User: A phenylalanine followed by two glycines sits in a loop of my target, a DUF6970 domain-containing protein from Bacteroidota. My starting design is a 94-residue helical minibinder.

Target: MKPWSFITVLSLLVVISCKKEDGLPKDIPDCLRQTIETAKQNEYGIEEVVEYEYQGQIVYAHTPSSKIADAATPIYDVTCNYVCSVGGFGGPMISQCNGENFFDKAIKKRVIWTR

Starting binder: KLLNILNMIDYQLGQFIEFLAALIEFRREGLITREEVEERIKGAFQRIVDAFEDVLEEVEESDMSEEEKEEIRRKIRETLRIMRILIRIVLRLV

A model of the two together, with the target as the first chain:
């Protein structure tokens, strides 16, 4: 038996065991996972991420910090491309997503992350 | 922490500017009255003032340096001054 074989096996085990579980669902886009990890470092940024089904596709609402007055909620698709923003100072009457109220039409699926 | 707070204050100003622009457009299209524009601006501005006061309270009780705290105080005061100027301009346009 060669002693370097043990070192190789140990190195692989260390790599595997160093991966931290981030507490997020495994089936979300990688770009969203990175956005959430960044958000954890900034209490004045994103406060919550919620998955919706909207117009036949999965989208993610990035709820802004409650420390920001009346901030609009940006909506992103599964590739993390901006879709629209809803709410804000105008509320449903003035600020519309694609000419309609997003929260009236979208189907909430699950909360992905909350602060 | 300092940069995150300063960026948040700038973001708040940006959102307020977009809101003012939307109100001007809605007013020109006859979708809202001048009185409704004024009411919405006053409400939004008061909510911003309240949010900034809450942030200042958290900052004052934090372990940030006095220099950092003063930078945030100054940023908030200057941002609110800009907002008041913008409000005055918009109310003359609508």
């Amino acid at each position: 038996m060669k002693p370097w074989s043990f070192i190789t096996v140990l190195s692989l085990l260390v790599v595997i065991s160093c991966k931290k579980e981030d507490g997020l669902p495994k089936d979300i886009p990688d770009c969203l996972r990175q956005t959430i990890e960044t958000a954890k470092q900034n209490e004045y940024g994103i406060e919550e991420v919620v998955e919706y089904e909207y117009q036949g596709q999965i989208v993610y609402a990035h709820t802004p910090s409650s420390k920001i007055a009346d901030a609009a909620t940006p909506i992103y698709d599964v590739t993390c491309n901006y879709v629209c923003s809803v709410g804000g100072f105008g509320g449903p009457m003035i600020s519309q997503c694609n000419g309609e109220n997003f929260f009236d039409k979208a189907i909430k699926k699950r909360v992905i992350w909350t602060r | 922490k300092l940069l995150n707070i300063l960026n948040m204050i700038d973001y708040q100003l940006g959102q307020f500017i977009e809101f003012l622009a939307a109100l001007i457009e809605f007013r020109r299209e006859g979708l809202i009255t001048r009185e409704e524009v004024e009411e919405r601006i006053k409400g939004a501005f008061q909510r911003i003032v309240d949010a900034f006061e809450d942030v200042l309270e958290e900052v004052e009780e934090s372990d940030m340096s006095e220099e950092e705290k003063e930078e945030i105080r100054r940023k908030i005061r200057e941002t609110l001054r800009i907002m008041r100027i913008l409000i005055r301009i918009v109310l003359r346009l609508v």

How do they meet?

Model: Every structure and binding outcome here is computed, not measured. The binder's first two helices lie against target loops around Tyr44, Ile68, Asp70 and that phenylalanine, Phe89.

User: Does the binder mutation Lys1Ser favour or disfavour complex formation?

Model: Neither, in the predictions, so Lys1 stays. Its salt bridge with target Glu43 becomes a backbone hydrogen bond, and binder Asn4 also bonds to Glu43, perhaps compensating.

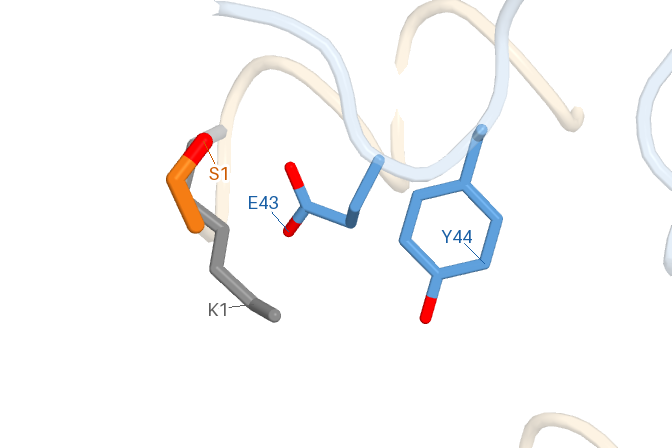
Lys1Ser beside target Glu43 and Tyr44, with the old side chain gray, the new one orange and target residues blue. Each close-up shows one of several predicted models, with close polar atoms joined by dashes; the text goes by what most predictions agree on, which may be fewer bonds.

User: Claim: Val90Ala makes a better binder. Agree?

Model: Disagree; predicted binding is about equal, and Val90 stays. Neither side chain, on the binder's third helix, makes steady contact with the target.

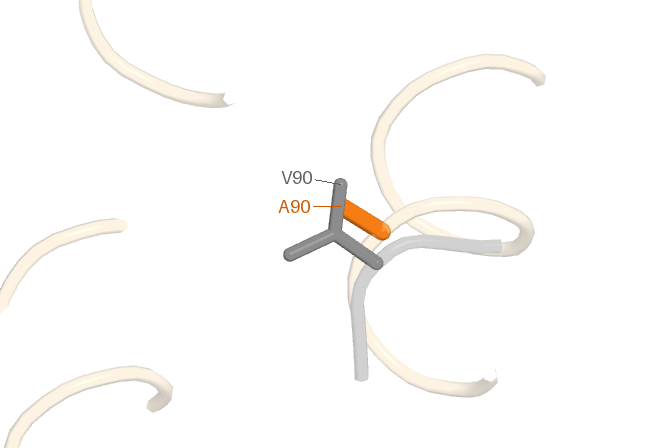
Val90Ala, with no target residue close enough to draw.

User: Would Arg47Val compromise the binder's hold?

Model: Yes, severely, by prediction. Arg47, on the second helix, rests against target Asp70 and forms a salt bridge with it. Valine touches target Phe89 instead, which apparently cannot replace the charge pairing.

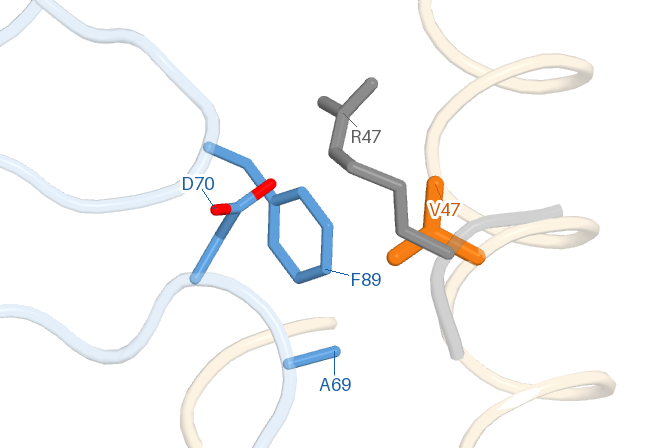
Arg47Val with target Ala69, Asp70 and Phe89.

User: Would Phe19Gly strengthen the grip?

Model: Yes, predicted binding strengthens, making this the best design so far. The first-helix phenylalanine lies against target Phe89 and Gly90, which glycine only grazes. Binder Leu20 and Leu23 now reach Phe89, although Ile48 leaves it. Removing the ring plausibly lets the target loop settle against the helix.

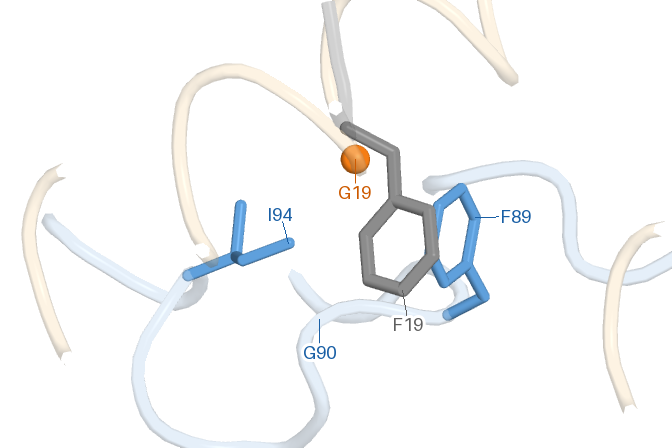
Phe19Gly with target Phe89, Gly90 and Ile94.

User: Is Asn4Asp with Gly19Phe bad news for binding?

Model: Yes, it is predicted to bind worse. Position 4 touches target Asn42 either way. The restored ring contacts target Phe89, Gly90 and Ile94, while binder Phe16 and Leu20 lose Phe89. That fits crowding at 19, though the aspartate may contribute.

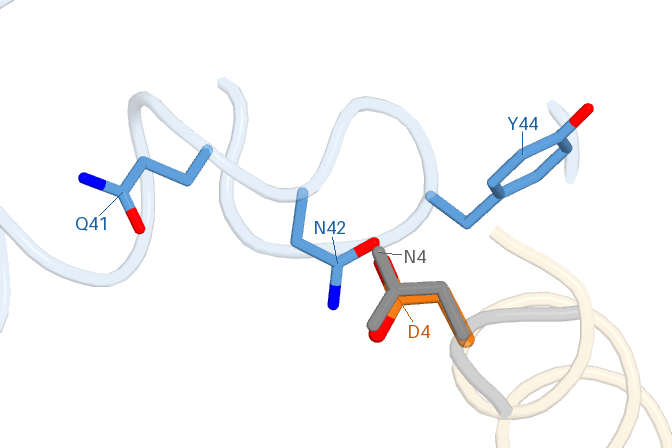
Asn4Asp with target Gln41, Asn42 and Tyr44.

User: Is complex formation favoured or disfavoured by Lys1Ser with Ile48Val?

Model: Favoured, in the model, and both join Gly19 in the best design so far. Before and after, position 1 merely brushes target Glu43, and second-helix position 48 brushes target Ala69. Binder Asn4 gains hydrogen bonds to target Glu43 and the Gln41 backbone. Lys1Ser alone is neutral in the starting design, but neither mutation is isolated in this one.

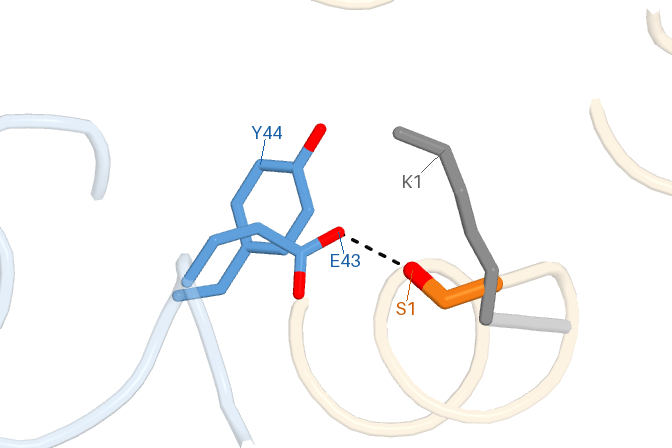
Lys1Ser with target Glu43 and Tyr44.

User: Claim: Gly14Gln beats the best design so far. Agree?

Model: Disagree; the prediction is about equal, so Gly14 stays. Although on the first helix, neither residue engages the target steadily.

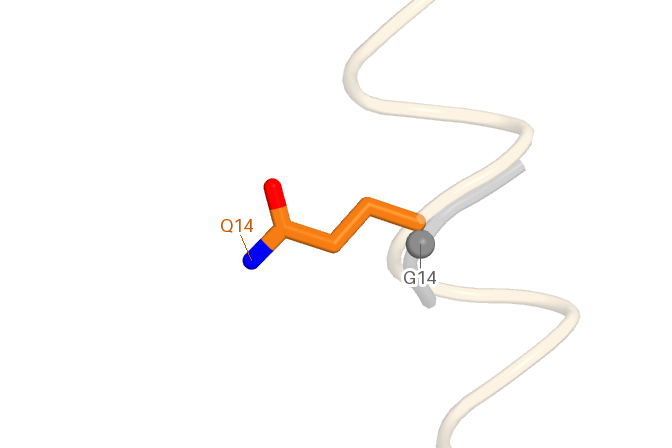
Gly14Gln, with no target residue within drawing range.

User: Would Gln12Asn with Ala51Phe compromise the hold?

Model: Yes, the predicted outcome is far worse, and the placement is too uncertain to read new contacts. Beforehand, binder Gln12 touches target Ile68 and Ala69 and hydrogen-bonds to the Ala69 backbone, while binder Ala51 skims target Lys67 and Ala69. Asparagine may be too short, phenylalanine too bulky, or both.

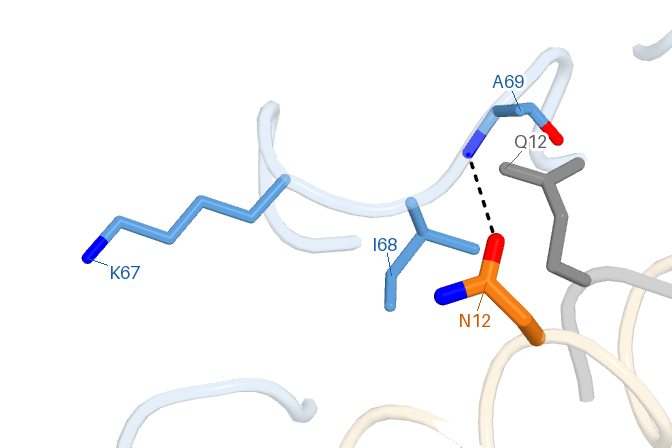
Gln12Asn with target Lys67, Ile68 and Ala69.

User: Would Met8Glu with Glu58Ser strengthen the grip?

Model: No, the predicted grip is much weaker. Binder Met8 lies against target Tyr44 and Ile68; glutamate keeps Tyr44 but trades Ile68 for Lys67. Ser58 gives up the second helix's salt bridge to Lys67. Either that loss or charge on a hydrophobic patch could be responsible.

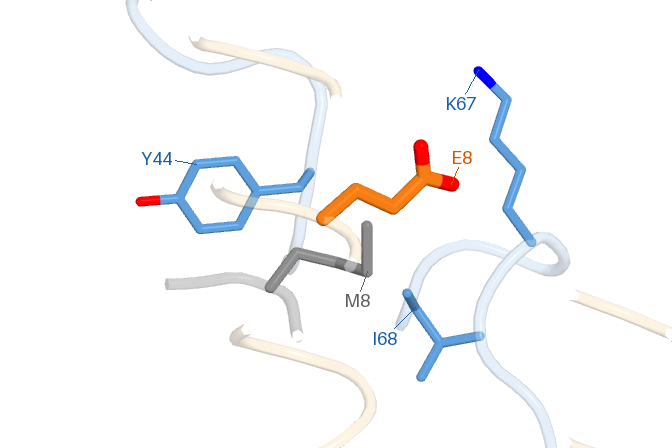
Met8Glu with target Tyr44, Lys67 and Ile68.

User: Is Met8Trp with Gly19Phe bad news?

Model: Yes, predicted binding is far worse. Tryptophan keeps target Tyr44 and Ile68 and adds Lys67, while Phe19 again meets target Phe89, Gly90 and Ile94. But binder Gln15 loses target Ala71 and its hydrogen bond to the Ala72 backbone. The two large rings may shift the helix.

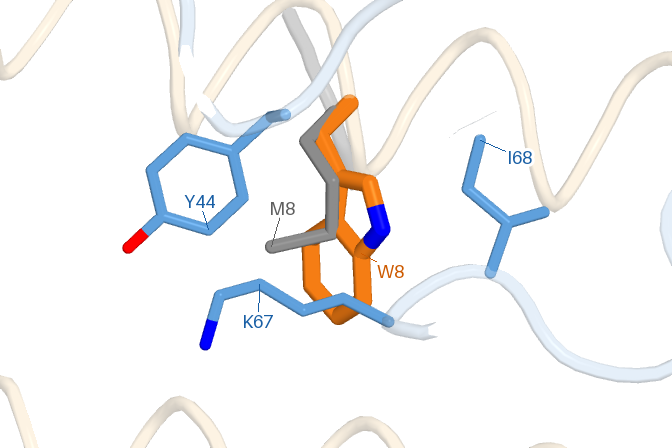
Met8Trp with target Tyr44, Lys67 and Ile68.

User: Do Asn4Ile and Phe26Ser together favour complex formation?

Model: They do, by prediction, and both enter the best design so far. Position 4 exchanges its contacts with target Gln41, Asn42 and Glu43 for hydrophobic packing on Tyr44. Farther along the helix, Phe26 rests on target Gly90 and Ile94, whereas serine hydrogen-bonds to the Gly90 backbone. Binder loop residues Leu31 and Ile32 now reach target Pro92, and Leu31 also Met93. Either mutation could account for the gain.

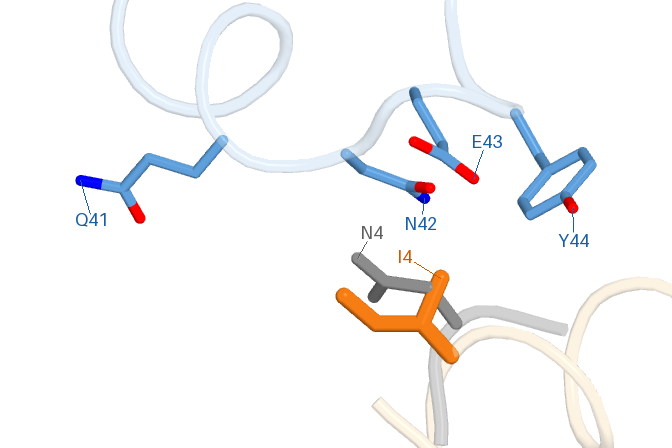
Asn4Ile with target Gln41, Asn42, Glu43 and Tyr44.

User: Claim: Ile4Leu with Ile5Gln binds better still. Agree?

Model: Disagree; it is predicted to bind far worse. Leucine extends position 4's contact from target Tyr44 to Asn42 and Glu43. Gln5 presses on and hydrogen-bonds to Tyr44, which Ile5 hardly reaches. These added contacts do not explain the decline.

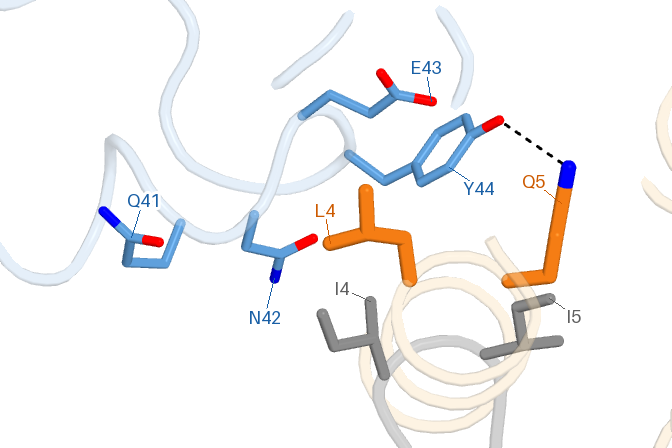
Ile4Leu and Ile5Gln with target Gln41, Asn42, Glu43 and Tyr44.

User: Would Glu25Pro compromise the hold?

Model: Unlikely; the predicted hold is about the same, and Glu25 stays. Proline loses the contact with target Met93, while binder Arg40 gains a hydrogen bond to the target's Phe89 backbone. Proline often disrupts helices, but seems tolerated here.

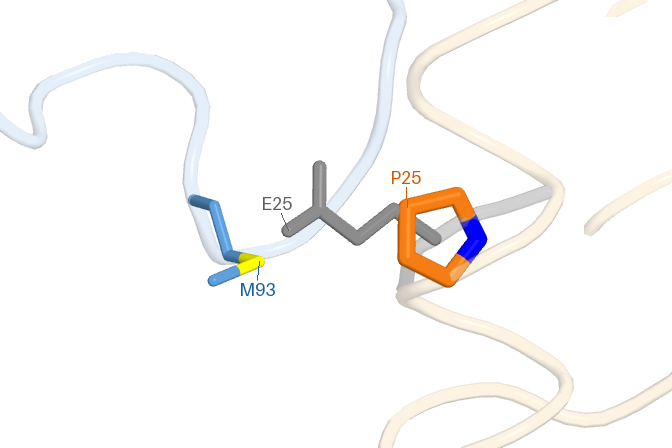
Glu25Pro with target Met93.

User: Would Gln15Trp strengthen the grip?

Model: No, it greatly weakens the modelled grip. Glutamine touches target Ala71 and hydrogen-bonds to the Ala72 backbone. Tryptophan bonds to the target's Tyr44 backbone instead and spreads across Gly45, Pro64, Ile68, Ala71 and Pro74, while binder Ile32 loses target Pro92. Accommodating the ring probably disturbs the fit.

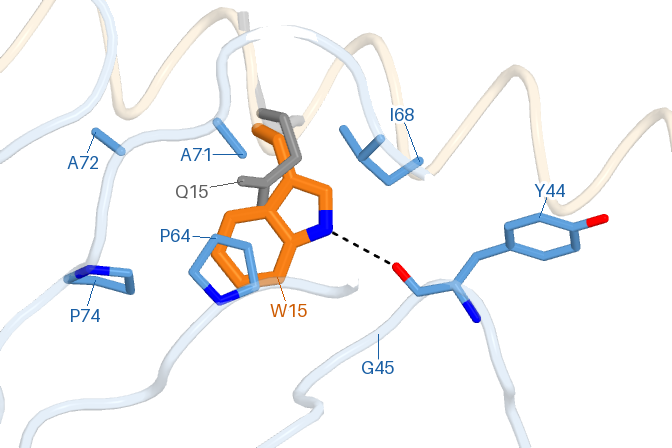
Gln15Trp with target Tyr44, Pro64, Ile68, Ala71 and Ala72, the old binder laid onto the new pose.

User: Is Gly19Phe with Ser26Phe bad news?

Model: Yes, the predicted loss is large. Phe19 covers target Phe89, Gly90 and Ile94, and Phe26 trades the Gly90 hydrogen bond for contact with target Met93 and Ile94. Binder Leu20 loses Phe89, and Gln15 loses target Ala71 and Ala72. This again suggests that the loop needs room.

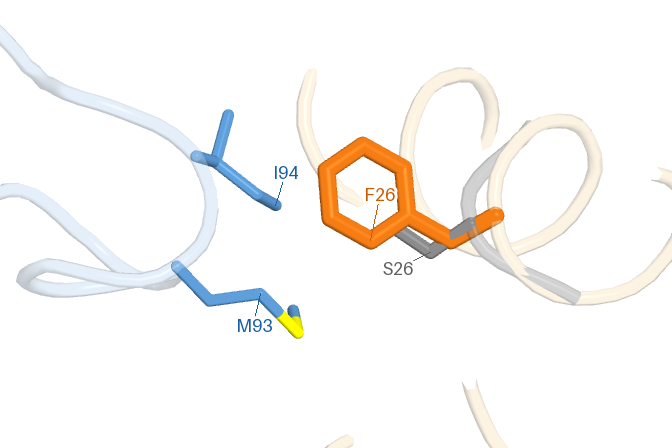
Ser26Phe with target Met93 and Ile94, the old binder laid onto the new pose.

User: Is complex formation favoured or disfavoured by Tyr11Leu with Ala22Thr?

Model: Disfavoured, in the predictions. Position 11 still touches target Ile68, and position 22 target Gly90. However, binder Ser26 loses its Gly90 hydrogen bond, and Leu31 loses target Pro92 and Met93. Branched threonine may nudge the loop away, though losing the tyrosine could also matter.

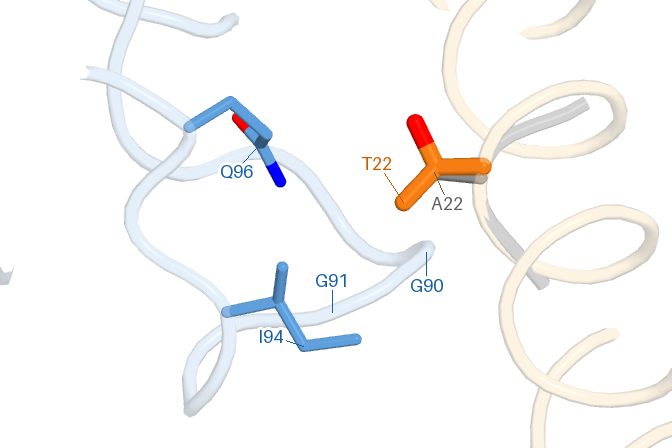
Ala22Thr with target Gly90, Gly91, Ile94 and Gln96.

User: Claim: Leu23Ile with Ala51Val is an improvement. Agree?

Model: Disagree; predicted binding is about equal, so neither is kept. Isoleucine preserves leucine's contacts with target Phe89 and Gly90, and valine rests against target Ala69, which alanine only skims. Modest aliphatic changes seem acceptable here.

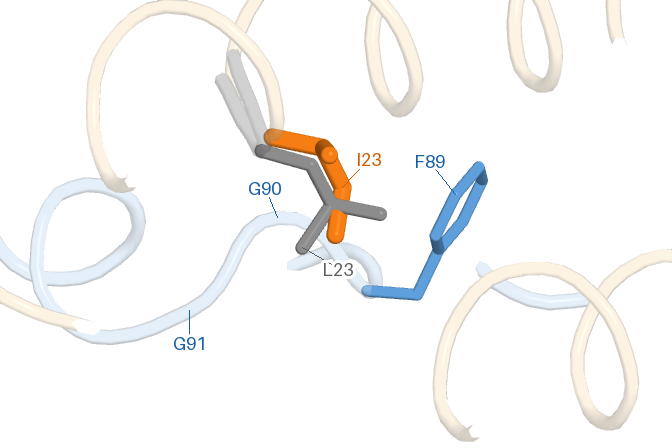
Leu23Ile with target Phe89, Gly90 and Gly91.

User: Would Leu23Phe with Arg47Glu compromise the hold?

Model: Yes, the predicted hold is far weaker. Glu47 replaces the salt bridge to target Asp70 with a nearby like charge. Phe23 keeps target Phe89 but loses Gly90, as do binder Ala22 and Ser26. Repulsion is a likely cause, given the Arg47Val result, but the ring may add to it.

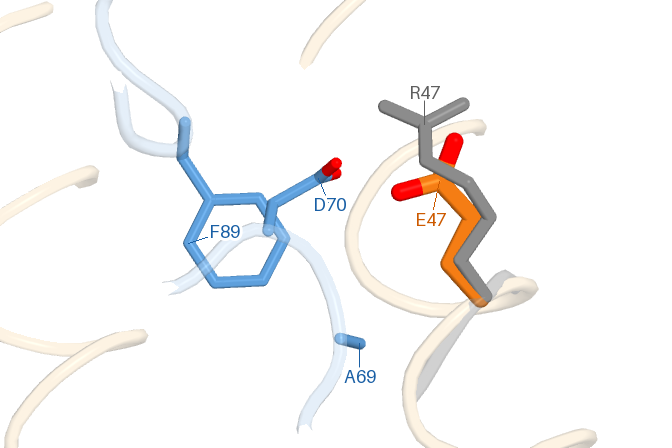
Arg47Glu with target Ala69, Asp70 and Phe89.

User: Which design is best overall?

Model: The variant carrying Lys1Ser, Asn4Ile, Phe19Gly, Phe26Ser and Ile48Val. It is predicted to bind far better than the start, with a confidently modelled interface.

Final binder: SLLIILNMIDYQLGQFIEGLAALIESRREGLITREEVEERIKGAFQRVVDAFEDVLEEVEESDMSEEEKEEIRRKIRETLRIMRILIRIVLRLV

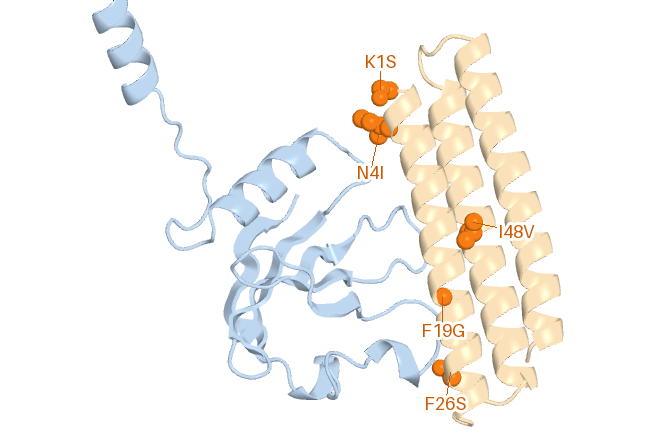
The final complex, with the target pale blue, the binder pale orange and side chains that differ from the start as orange spheres.

User: What does this target want from a binder?

Model: The predictions favour room for the target's Phe89 loop. Glycine at binder position 19 provides it, with hydrophobic Phe16, Leu20 and Leu23 around Phe89. Small Ala22 and Ser26 meet target Gly90, while binder Leu31 and Ile32 cover target Pro92.

They also favour Arg47 opposite target Asp70, and glutamines at 12 and 15 that reach the target backbone at Ala69 and Ala72. Binder Ile4, Met8 and Tyr11 supply hydrophobic surface for target Tyr44 and Ile68. Evidence is clearest at positions 15, 19 and 47, where single mutations isolate the effect; the rest comes from paired mutations and contacts.

Avoid large rings at 15 and 19, and valine or a negative charge at 47. Be cautious with bulk at 8, 22, 26 and 51, and with charge at 8. Extra contacts from a bigger side chain do not by themselves improve predicted binding.